# Antibody Fv changes against a Streptomyces cupin domain-containing protein

The target, a cupin domain-containing protein from Streptomyces: MPTGTRGRPHLHEGHESAIFIQSGQVEVWHGPDLAEHVVVRAGDYIHIPADTPHMPVNTGDQDLVCLVARTDPEEQEGVRLLDLPSWLEGRLGPVPVGAG

The starting Fv, numbered sequentially along each chain: VH: QVQLVQSGGEVKKPGASVKVSCKASGYTFTNFGISWVRQAPGQGLEWMGWIVPSSGNTNYEQKFQGRVTMTTDTSTGTAYMELRSLTSDDTAVYYCARKYSPIEVRPGEKNEGVWGQGTTVTVSS VL: DIQLTQSPDSLAVSLGERATINCKSSQSLLSKYSSKNSFAWYQQKPGQPPKLLIYWTSKRASGVPDRFSGSGSGTDFTLTISSLQAEDVAVYYCQQLYNGRYTFGGGTKVDIK

A model of the two together, with the target as the first chain:
Amino acid sequence: MPTGTRGRPHLHEGHESAIFIQSGQVEVWHGPDLAEHVVVRAGDYIHIPADTPHMPVNTGDQDLVCLVARTDPEEQEGVRLLDLPSWLEGRLGPVPVGAG
Amino acid sequence: QVQLVQSGGEVKKPGASVKVSCKASGYTFTNFGISWVRQAPGQGLEWMGWIVPSSGNTNYEQKFQGRVTMTTDTSTGTAYMELRSLTSDDTAVYYCARKYSPIEVRPGEKNEGVWGQGTTVTVSS
Amino acid sequence: DIQLTQSPDSLAVSLGERATINCKSSQSLLSKYSSKNSFAWYQQKPGQPPKLLIYWTSKRASGVPDRFSGSGSGTDFTLTISSLQAEDVAVYYCQQLYNGRYTFGGGTKVDIK
Repeated sequence: MPTGTRGRPHLHEGHESAIFIQSGQVEVWHGPDLAEHVVVRAGDYIHIPADTPHMPVNTGDQDLVCLVARTDPEEQEGVRLLDLPSWLEGRLGPVPVGAG
Repeated sequence: QVQLVQSGGEVKKPGASVKVSCKASGYTFTNFGISWVRQAPGQGLEWMGWIVPSSGNTNYEQKFQGRVTMTTDTSTGTAYMELRSLTSDDTAVYYCARKYSPIEVRPGEKNEGVWGQGTTVTVSS
Repeated sequence: DIQLTQSPDSLAVSLGERATINCKSSQSLLSKYSSKNSFAWYQQKPGQPPKLLIYWTSKRASGVPDRFSGSGSGTDFTLTISSLQAEDVAVYYCQQLYNGRYTFGGGTKVDIK
């Protein structure tokens, strides 16, 4: 994920995620209404429970490189895109969605 | 040990300002948001706002908008809350609290909220 | 603006009996952005800061005994203490997070009968 970009708000239906941050850092808005927040840095590990809304934002000075593992459900797809809440859009300012 | 240590109690006159400090230790200060919550004597909890130290982003409760300023000093790991134009209705215990994050960021540890000990602000003429 | 109304304001329960605290939101918390509720319960003992008990409606915080449970959806939420202990004498607050803002309920004082 390039610096100064964000992902799209989403959740994974029925899937947990384990994410290791190899380099860079990321802010993760998460939970209902994306109102919960944490910063995750290189060497740290994220566990995101199933059905948990989240949106990564790269506010660091490096590209984000991470390793992602998800539970292997009988269904491989479960990504549900969410709208960016207007209250949060005003806080983030014009942060472009990154190519990923 | 994750810990938030607040500045000492203060007595102020109406119209003055107060600035409460909240020194964080035992964790990476810029990883978590800080909320400010107050409690008037014999009353319930009242949320004042939060700040995200990594970006300086704030969100204030509407009743405090224009009277409150929340800041951080990331070099010392300290959060500040300044409340201006004090009245007797502002007499309360003021708490800082690390915003909880149910997402685990280290193996075996949950990011649960931590509260400071509170700072008593008394506004009297 | 969201308002949270707790009931009852105070509650006296015999040791080992069930205590039930209700919290009603003025607006539904099952928002268009989530299948989970950002609803929490806090315990506050005299002279101490609040302590998180329950988050996301029903998840216990670390170190919280399993006699504490949370439930509910939409506008109606409940904290239950299945077998009241002496150390559970406190004031309990519900809290919700909606549109980036936190709101606390008015509190429920729990005492031993």

All structures and binding effects here came from calculation, not experiment.

## Light-chain Lys36His

Light-chain Lys36His was predicted to be neutral and was not kept. The CDR-L1 lysine only grazed target Pro32, Ala50, Asp51 and Thr52, and histidine stayed similarly peripheral, near Pro32 and Asp51. Elsewhere, one backbone hydrogen bond was gained and another lost.

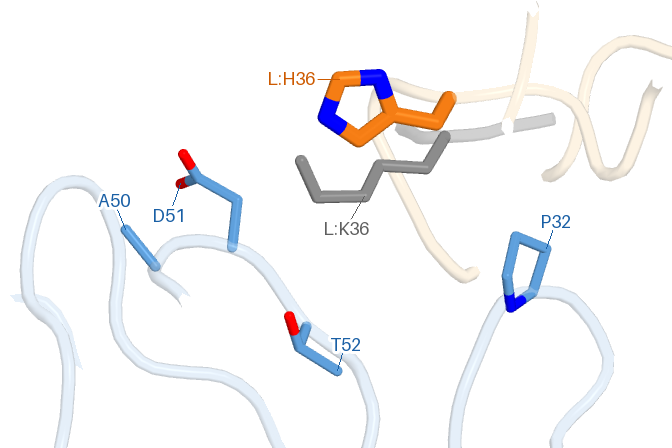
Light-chain Lys36His near target Pro32, Ala50, Asp51 and Thr52, with the old side chain gray, the new one orange and target residues blue. Only one of the repeated predictions is pictured each time, with dashes for its possible hydrogen bonds; the discussion ignores those that don't recur across predictions.

## Heavy-chain Trp50Met

The calculation disfavored heavy-chain Trp50Met. This CDR-H2 tryptophan had packed against target Trp29 and Trp87, and a flexible methionine may have been a poor substitute for its broad ring. The mutant could not be placed reliably, so that explanation is tentative.

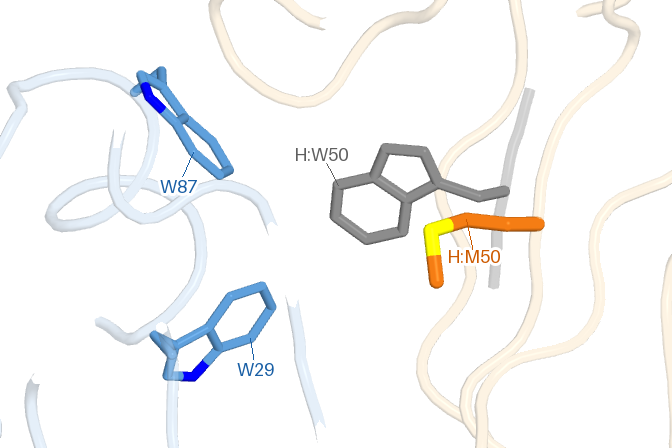
Heavy-chain Trp50Met with target Trp29 and Trp87.

## Heavy-chain Ile103Asn/light-chain Leu97Tyr

Heavy-chain Ile103Asn/light-chain Leu97Tyr was predicted to bind far more weakly. Ile103 in CDR-H3 had rested on target His30, Ile46 and Ile48, and Leu97 in CDR-L3 on target Ala35. A polar amide in a largely hydrophobic patch or a bulkier ring beside Ala35 could each be costly, but the mutant's position was uncertain and neither change was tested alone.

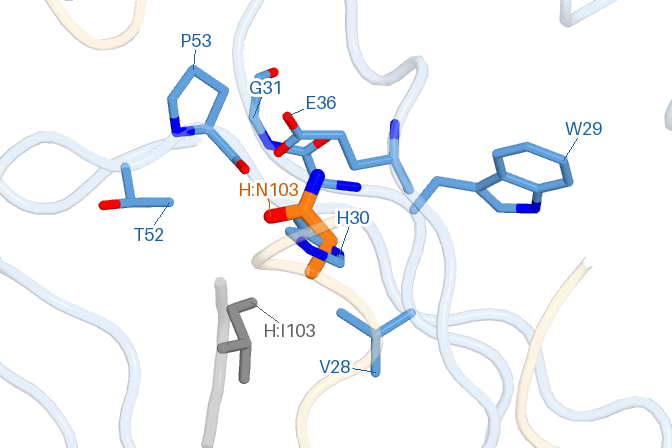
Heavy-chain Ile103Asn, laid onto the earlier design's pose, near target Trp29, His30, Glu36 and Pro53.

## Heavy-chain Val52Leu

Heavy-chain Val52Leu was a better predicted binder and became the baseline. Both residues packed against target Trp29 and His37 from CDR-H2, and leucine's extra reach probably fitted those rings better. The gain came even though heavy-chain Trp50 lost its packing on target Trp29 and Trp87, and heavy-chain Ser54 its hydrogen bond to target Glu27.

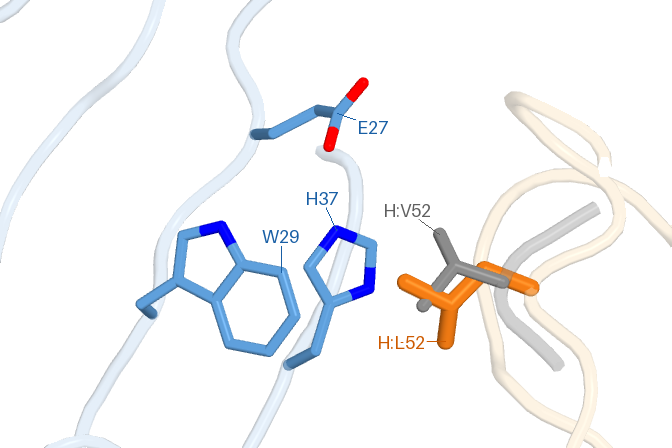
Heavy-chain Val52Leu with target Glu27, Trp29 and His37.

## Light-chain Ser38Met

Light-chain Ser38Met was predicted to be deleterious. The CDR-L1 serine had hydrogen-bonded to the backbone of target Pro32, whereas methionine only packed against that residue. A small polar side chain seemed to suit this spot better than a long hydrophobic one.

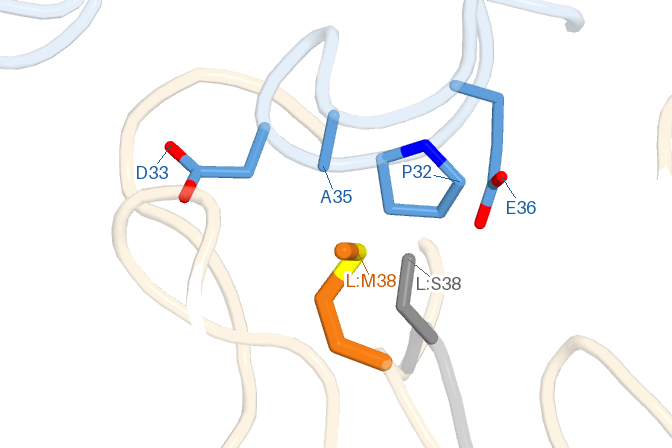
Light-chain Ser38Met with target Pro32, Asp33, Ala35 and Glu36.

## Light-chain Asn99Glu

The calculation favored light-chain Asn99Glu, which was carried forward. This CDR-L3 position kept its backbone hydrogen bond to target Asp33 and its packing on Trp87, so the local contacts did not explain the gain. Added packing across the interface may have contributed, with heavy-chain Asn31, Ser101 and Val105 meeting target Val39, Val38 and Ile46, respectively.

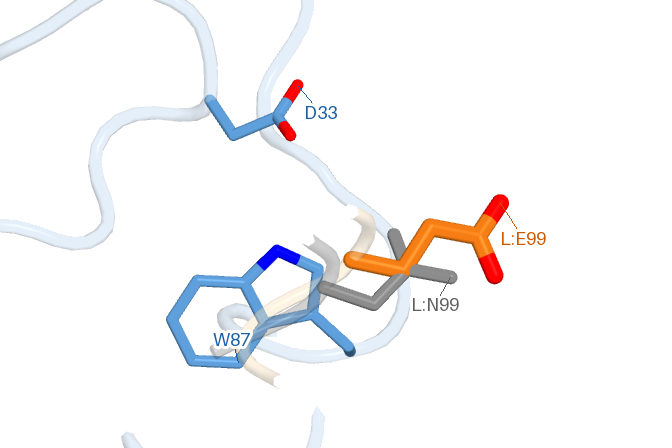
Light-chain Asn99Glu with target Asp33 and Trp87.

## Heavy-chain Ser101Gly/light-chain Gly100Arg

Heavy-chain Ser101Gly/light-chain Gly100Arg was a much poorer predicted binder. In CDR-H3, glycine gave up the serine's hydrogen bond to target His30 and packing on Val38. In CDR-L3, arginine packed on target Trp87, which the original glycine had only brushed. Heavy-chain Thr58 and Asn59 also lost hold of target Arg91, and a new salt bridge from heavy-chain Lys99 to target Glu36 evidently did not compensate.

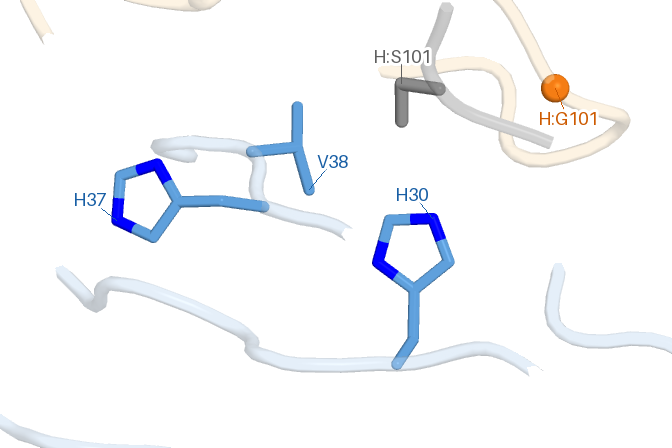
Heavy-chain Ser101Gly with target His30, His37 and Val38.

## Light-chain Ser31Ile/Gly100Ala

Light-chain Ser31Ile/Gly100Ala was predicted to bind more weakly. Isoleucine in CDR-L1 packed on target Pro32 and Pro53 but could not reproduce the serine's hydrogen bonds to Asp33 and the Pro32 backbone. Ala100 packed on target Asp33 and Trp87 and made a backbone hydrogen bond to Asp33, while heavy-chain Asn59 lost target Arg91. Either change could have been responsible.

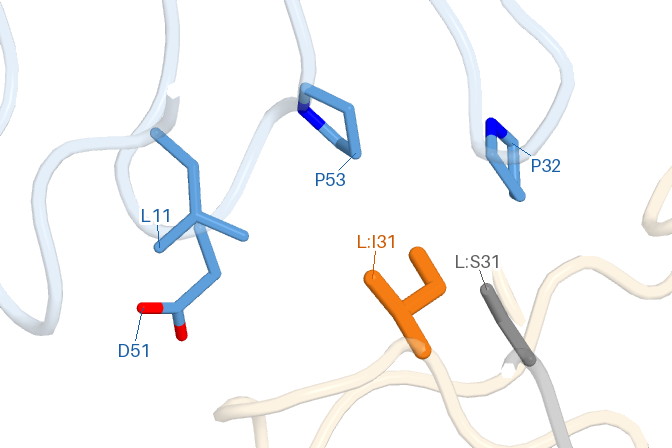
Light-chain Ser31Ile, with the old binder laid onto the new pose, near target Leu11, Pro32, Asp51 and Pro53.

## Light-chain Gly100Val

Light-chain Gly100Val was strongly disfavored by the calculation. Valine added packing on target Trp87, but heavy-chain Thr58 and Asn59 lost their hydrogen bonds to target Arg91. Every replacement of this glycine so far had come with lost Arg91 contacts, suggesting that a side chain here disturbed the neighboring fit.

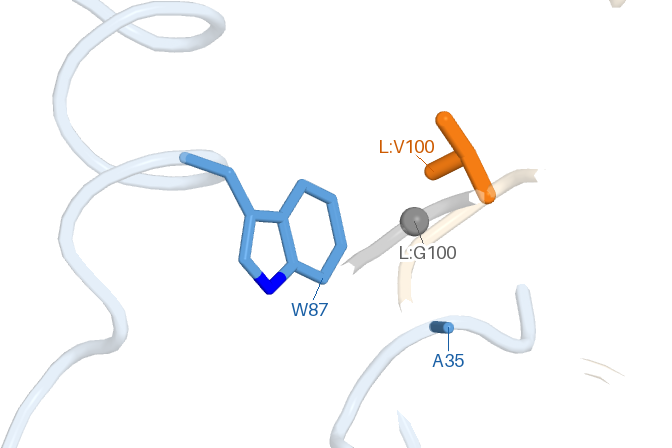
Light-chain Gly100Val with target Ala35 and Trp87.

## Heavy-chain Trp50Met on the updated baseline

Heavy-chain Trp50Met gave a poorer predicted binder in this background too. The tryptophan now only skimmed target Trp29, Trp87 and Arg91, and methionine made no persistent contact. The hydrogen bonds from heavy-chain Thr58 and Asn59 to Arg91 disappeared, so the ring may have supported the surrounding interface.

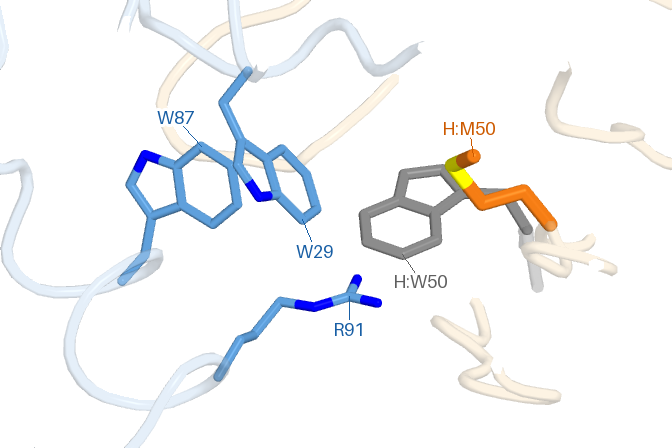
Heavy-chain Trp50Met with target Trp29, Trp87 and Arg91.

## Light-chain Gly100Arg

On its own, light-chain Gly100Arg was predicted to be deleterious. Arginine packed on target Trp87 but brought a positive charge close to target Arg91, which again lost heavy-chain Thr58 and Asn59. Repulsion could not be the whole explanation, since uncharged valine had fared even worse. The larger drop with heavy-chain Ser101Gly included suggested that the serine mattered too.

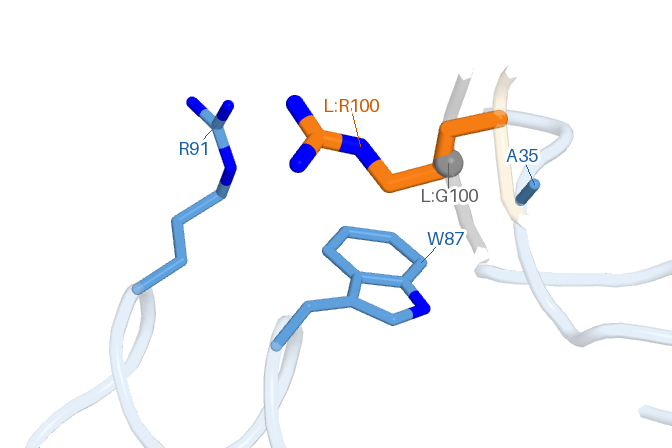
Light-chain Gly100Arg with target Ala35, Trp87 and Arg91.

## Heavy-chain Leu52Tyr

With heavy-chain Leu52Tyr, the Fv was predicted to bind much more weakly. Tyrosine packed on target His37 and hydrogen-bonded to its backbone but abandoned Trp29. Heavy-chain Asn59 and Ser101 also lost contact with target Arg91 and Val38, respectively. The site apparently had room for a step up from valine to leucine, but not for a large, rigid ring.

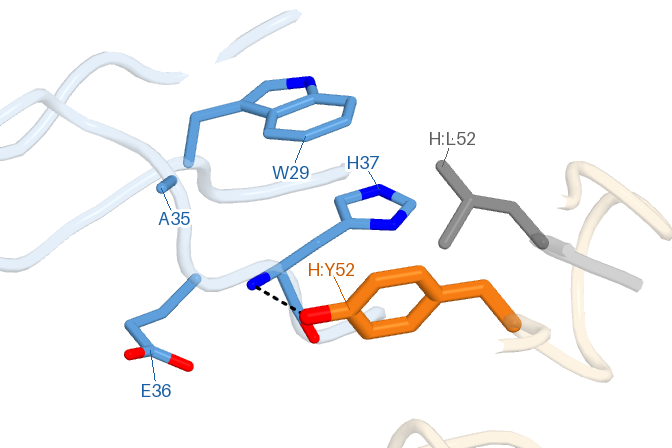
Heavy-chain Leu52Tyr with target Trp29, Ala35, Glu36 and His37.

## Heavy-chain Asn31Lys/light-chain Ser34Ile

Heavy-chain Asn31Lys/light-chain Ser34Ile was predicted to bind more tightly, and both changes entered the baseline. Lysine in CDR-H1 kept the backbone hydrogen bond with target Val39, shifted its packing to Val38, and traded a hydrogen bond to Arg41 for a salt bridge with Asp44. Isoleucine in CDR-L1 gave up a hydrogen bond to the target Pro32 backbone but covered both Pro32 and Pro53, a natural match for a hydrophobic side chain. Neighboring light-chain Tyr33 gained contacts with target Leu34 and Arg80. This mutant alone could not apportion the credit.

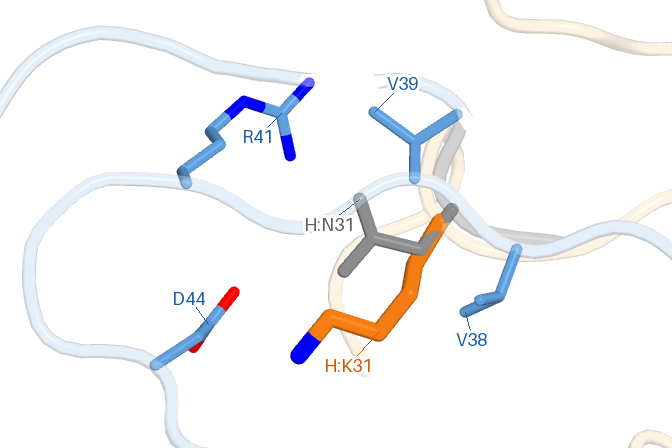
Heavy-chain Asn31Lys with target Val38, Val39, Arg41 and Asp44.

## Heavy-chain Lys31Asn

The reversion heavy-chain Lys31Asn was disfavored by the calculation, so lysine stayed. Asparagine recovered the hydrogen bond to target Arg41 but lost the Asp44 salt bridge and Val38 packing. With light-chain Ile34 held constant, this isolated a predicted benefit from lysine, probably through its charge and reach.

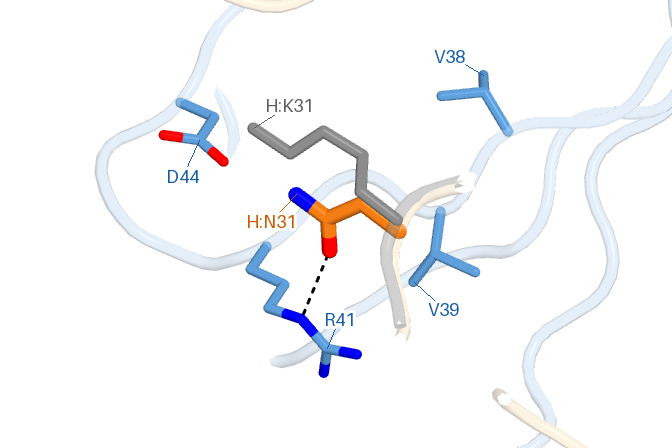
Heavy-chain Lys31Asn with target Val38, Val39, Arg41 and Asp44.

## Light-chain Ser38Lys

Light-chain Ser38Lys was predicted to be strongly deleterious. Serine now only lightly touched target Pro32, Asp33 and Glu36, while lysine packed on Pro32 and Glu36 and formed a salt bridge with the latter. Those contacts did not explain the drop. Since methionine had also been disfavored, long side chains may have crowded this site.

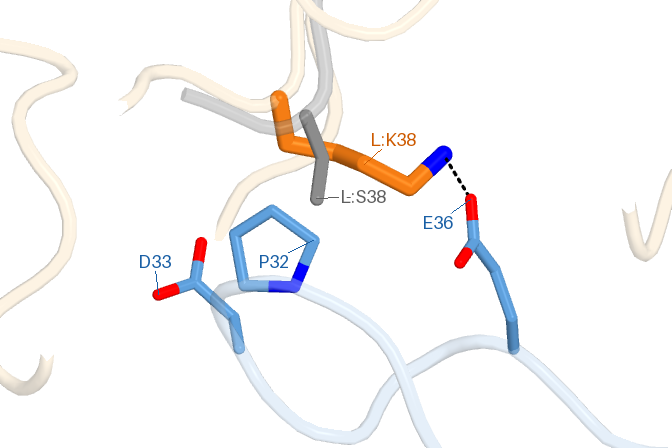
Light-chain Ser38Lys with target Pro32, Asp33 and Glu36.

## The resulting design

The best design combined heavy-chain Asn31Lys/Val52Leu with light-chain Ser34Ile/Asn99Glu. It was a far better predicted binder than the starting Fv, with moderate confidence in the modelled interface.

Its sequences: VH: QVQLVQSGGEVKKPGASVKVSCKASGYTFTKFGISWVRQAPGQGLEWMGWILPSSGNTNYEQKFQGRVTMTTDTSTGTAYMELRSLTSDDTAVYYCARKYSPIEVRPGEKNEGVWGQGTTVTVSS VL: DIQLTQSPDSLAVSLGERATINCKSSQSLLSKYISKNSFAWYQQKPGQPPKLLIYWTSKRASGVPDRFSGSGSGTDFTLTISSLQAEDVAVYYCQQLYEGRYTFGGGTKVDIK

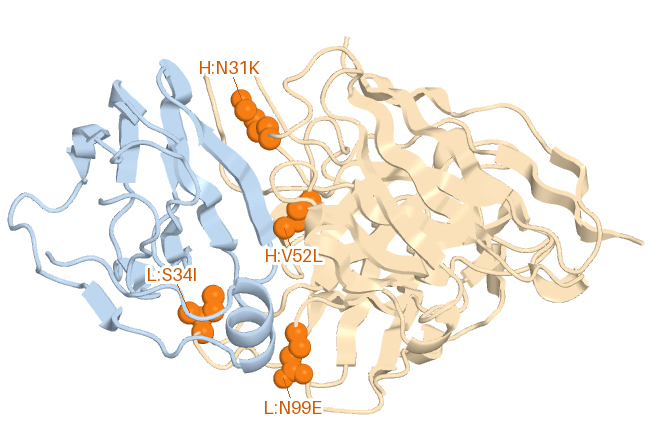
The final complex, with the target pale blue, the binder pale orange and the side chains that differ from the start as orange spheres.

## What this target wants from a binder

On the heavy chain, the predictions favored a long, positive side chain at 31 to reach target Asp44, a medium aliphatic one at 52 against target Trp29 and His37, and tryptophan at 50. They also supported keeping Thr58 and Asn59 engaged with target Arg91, contacts lost in many poorer mutants. In CDR-H3, Ser101 hydrogen-bonded to target His30 and Ile103 packed on His30, Val38 and Ile46, though neither was changed alone.

On the light chain, Ser31, Tyr33, Ile34 and Trp56 gathered around the target's Pro32 and Pro53 loops, with Ile34's own contribution unresolved. The calculation preferred glutamate at 99 beside target Trp87, serine at 38 and glycine at 100.

The predictions argued against long side chains at light-chain 38, larger residues at light-chain 100, and tyrosine at heavy-chain 52, even when these added a salt bridge, packing or a hydrogen bond of their own.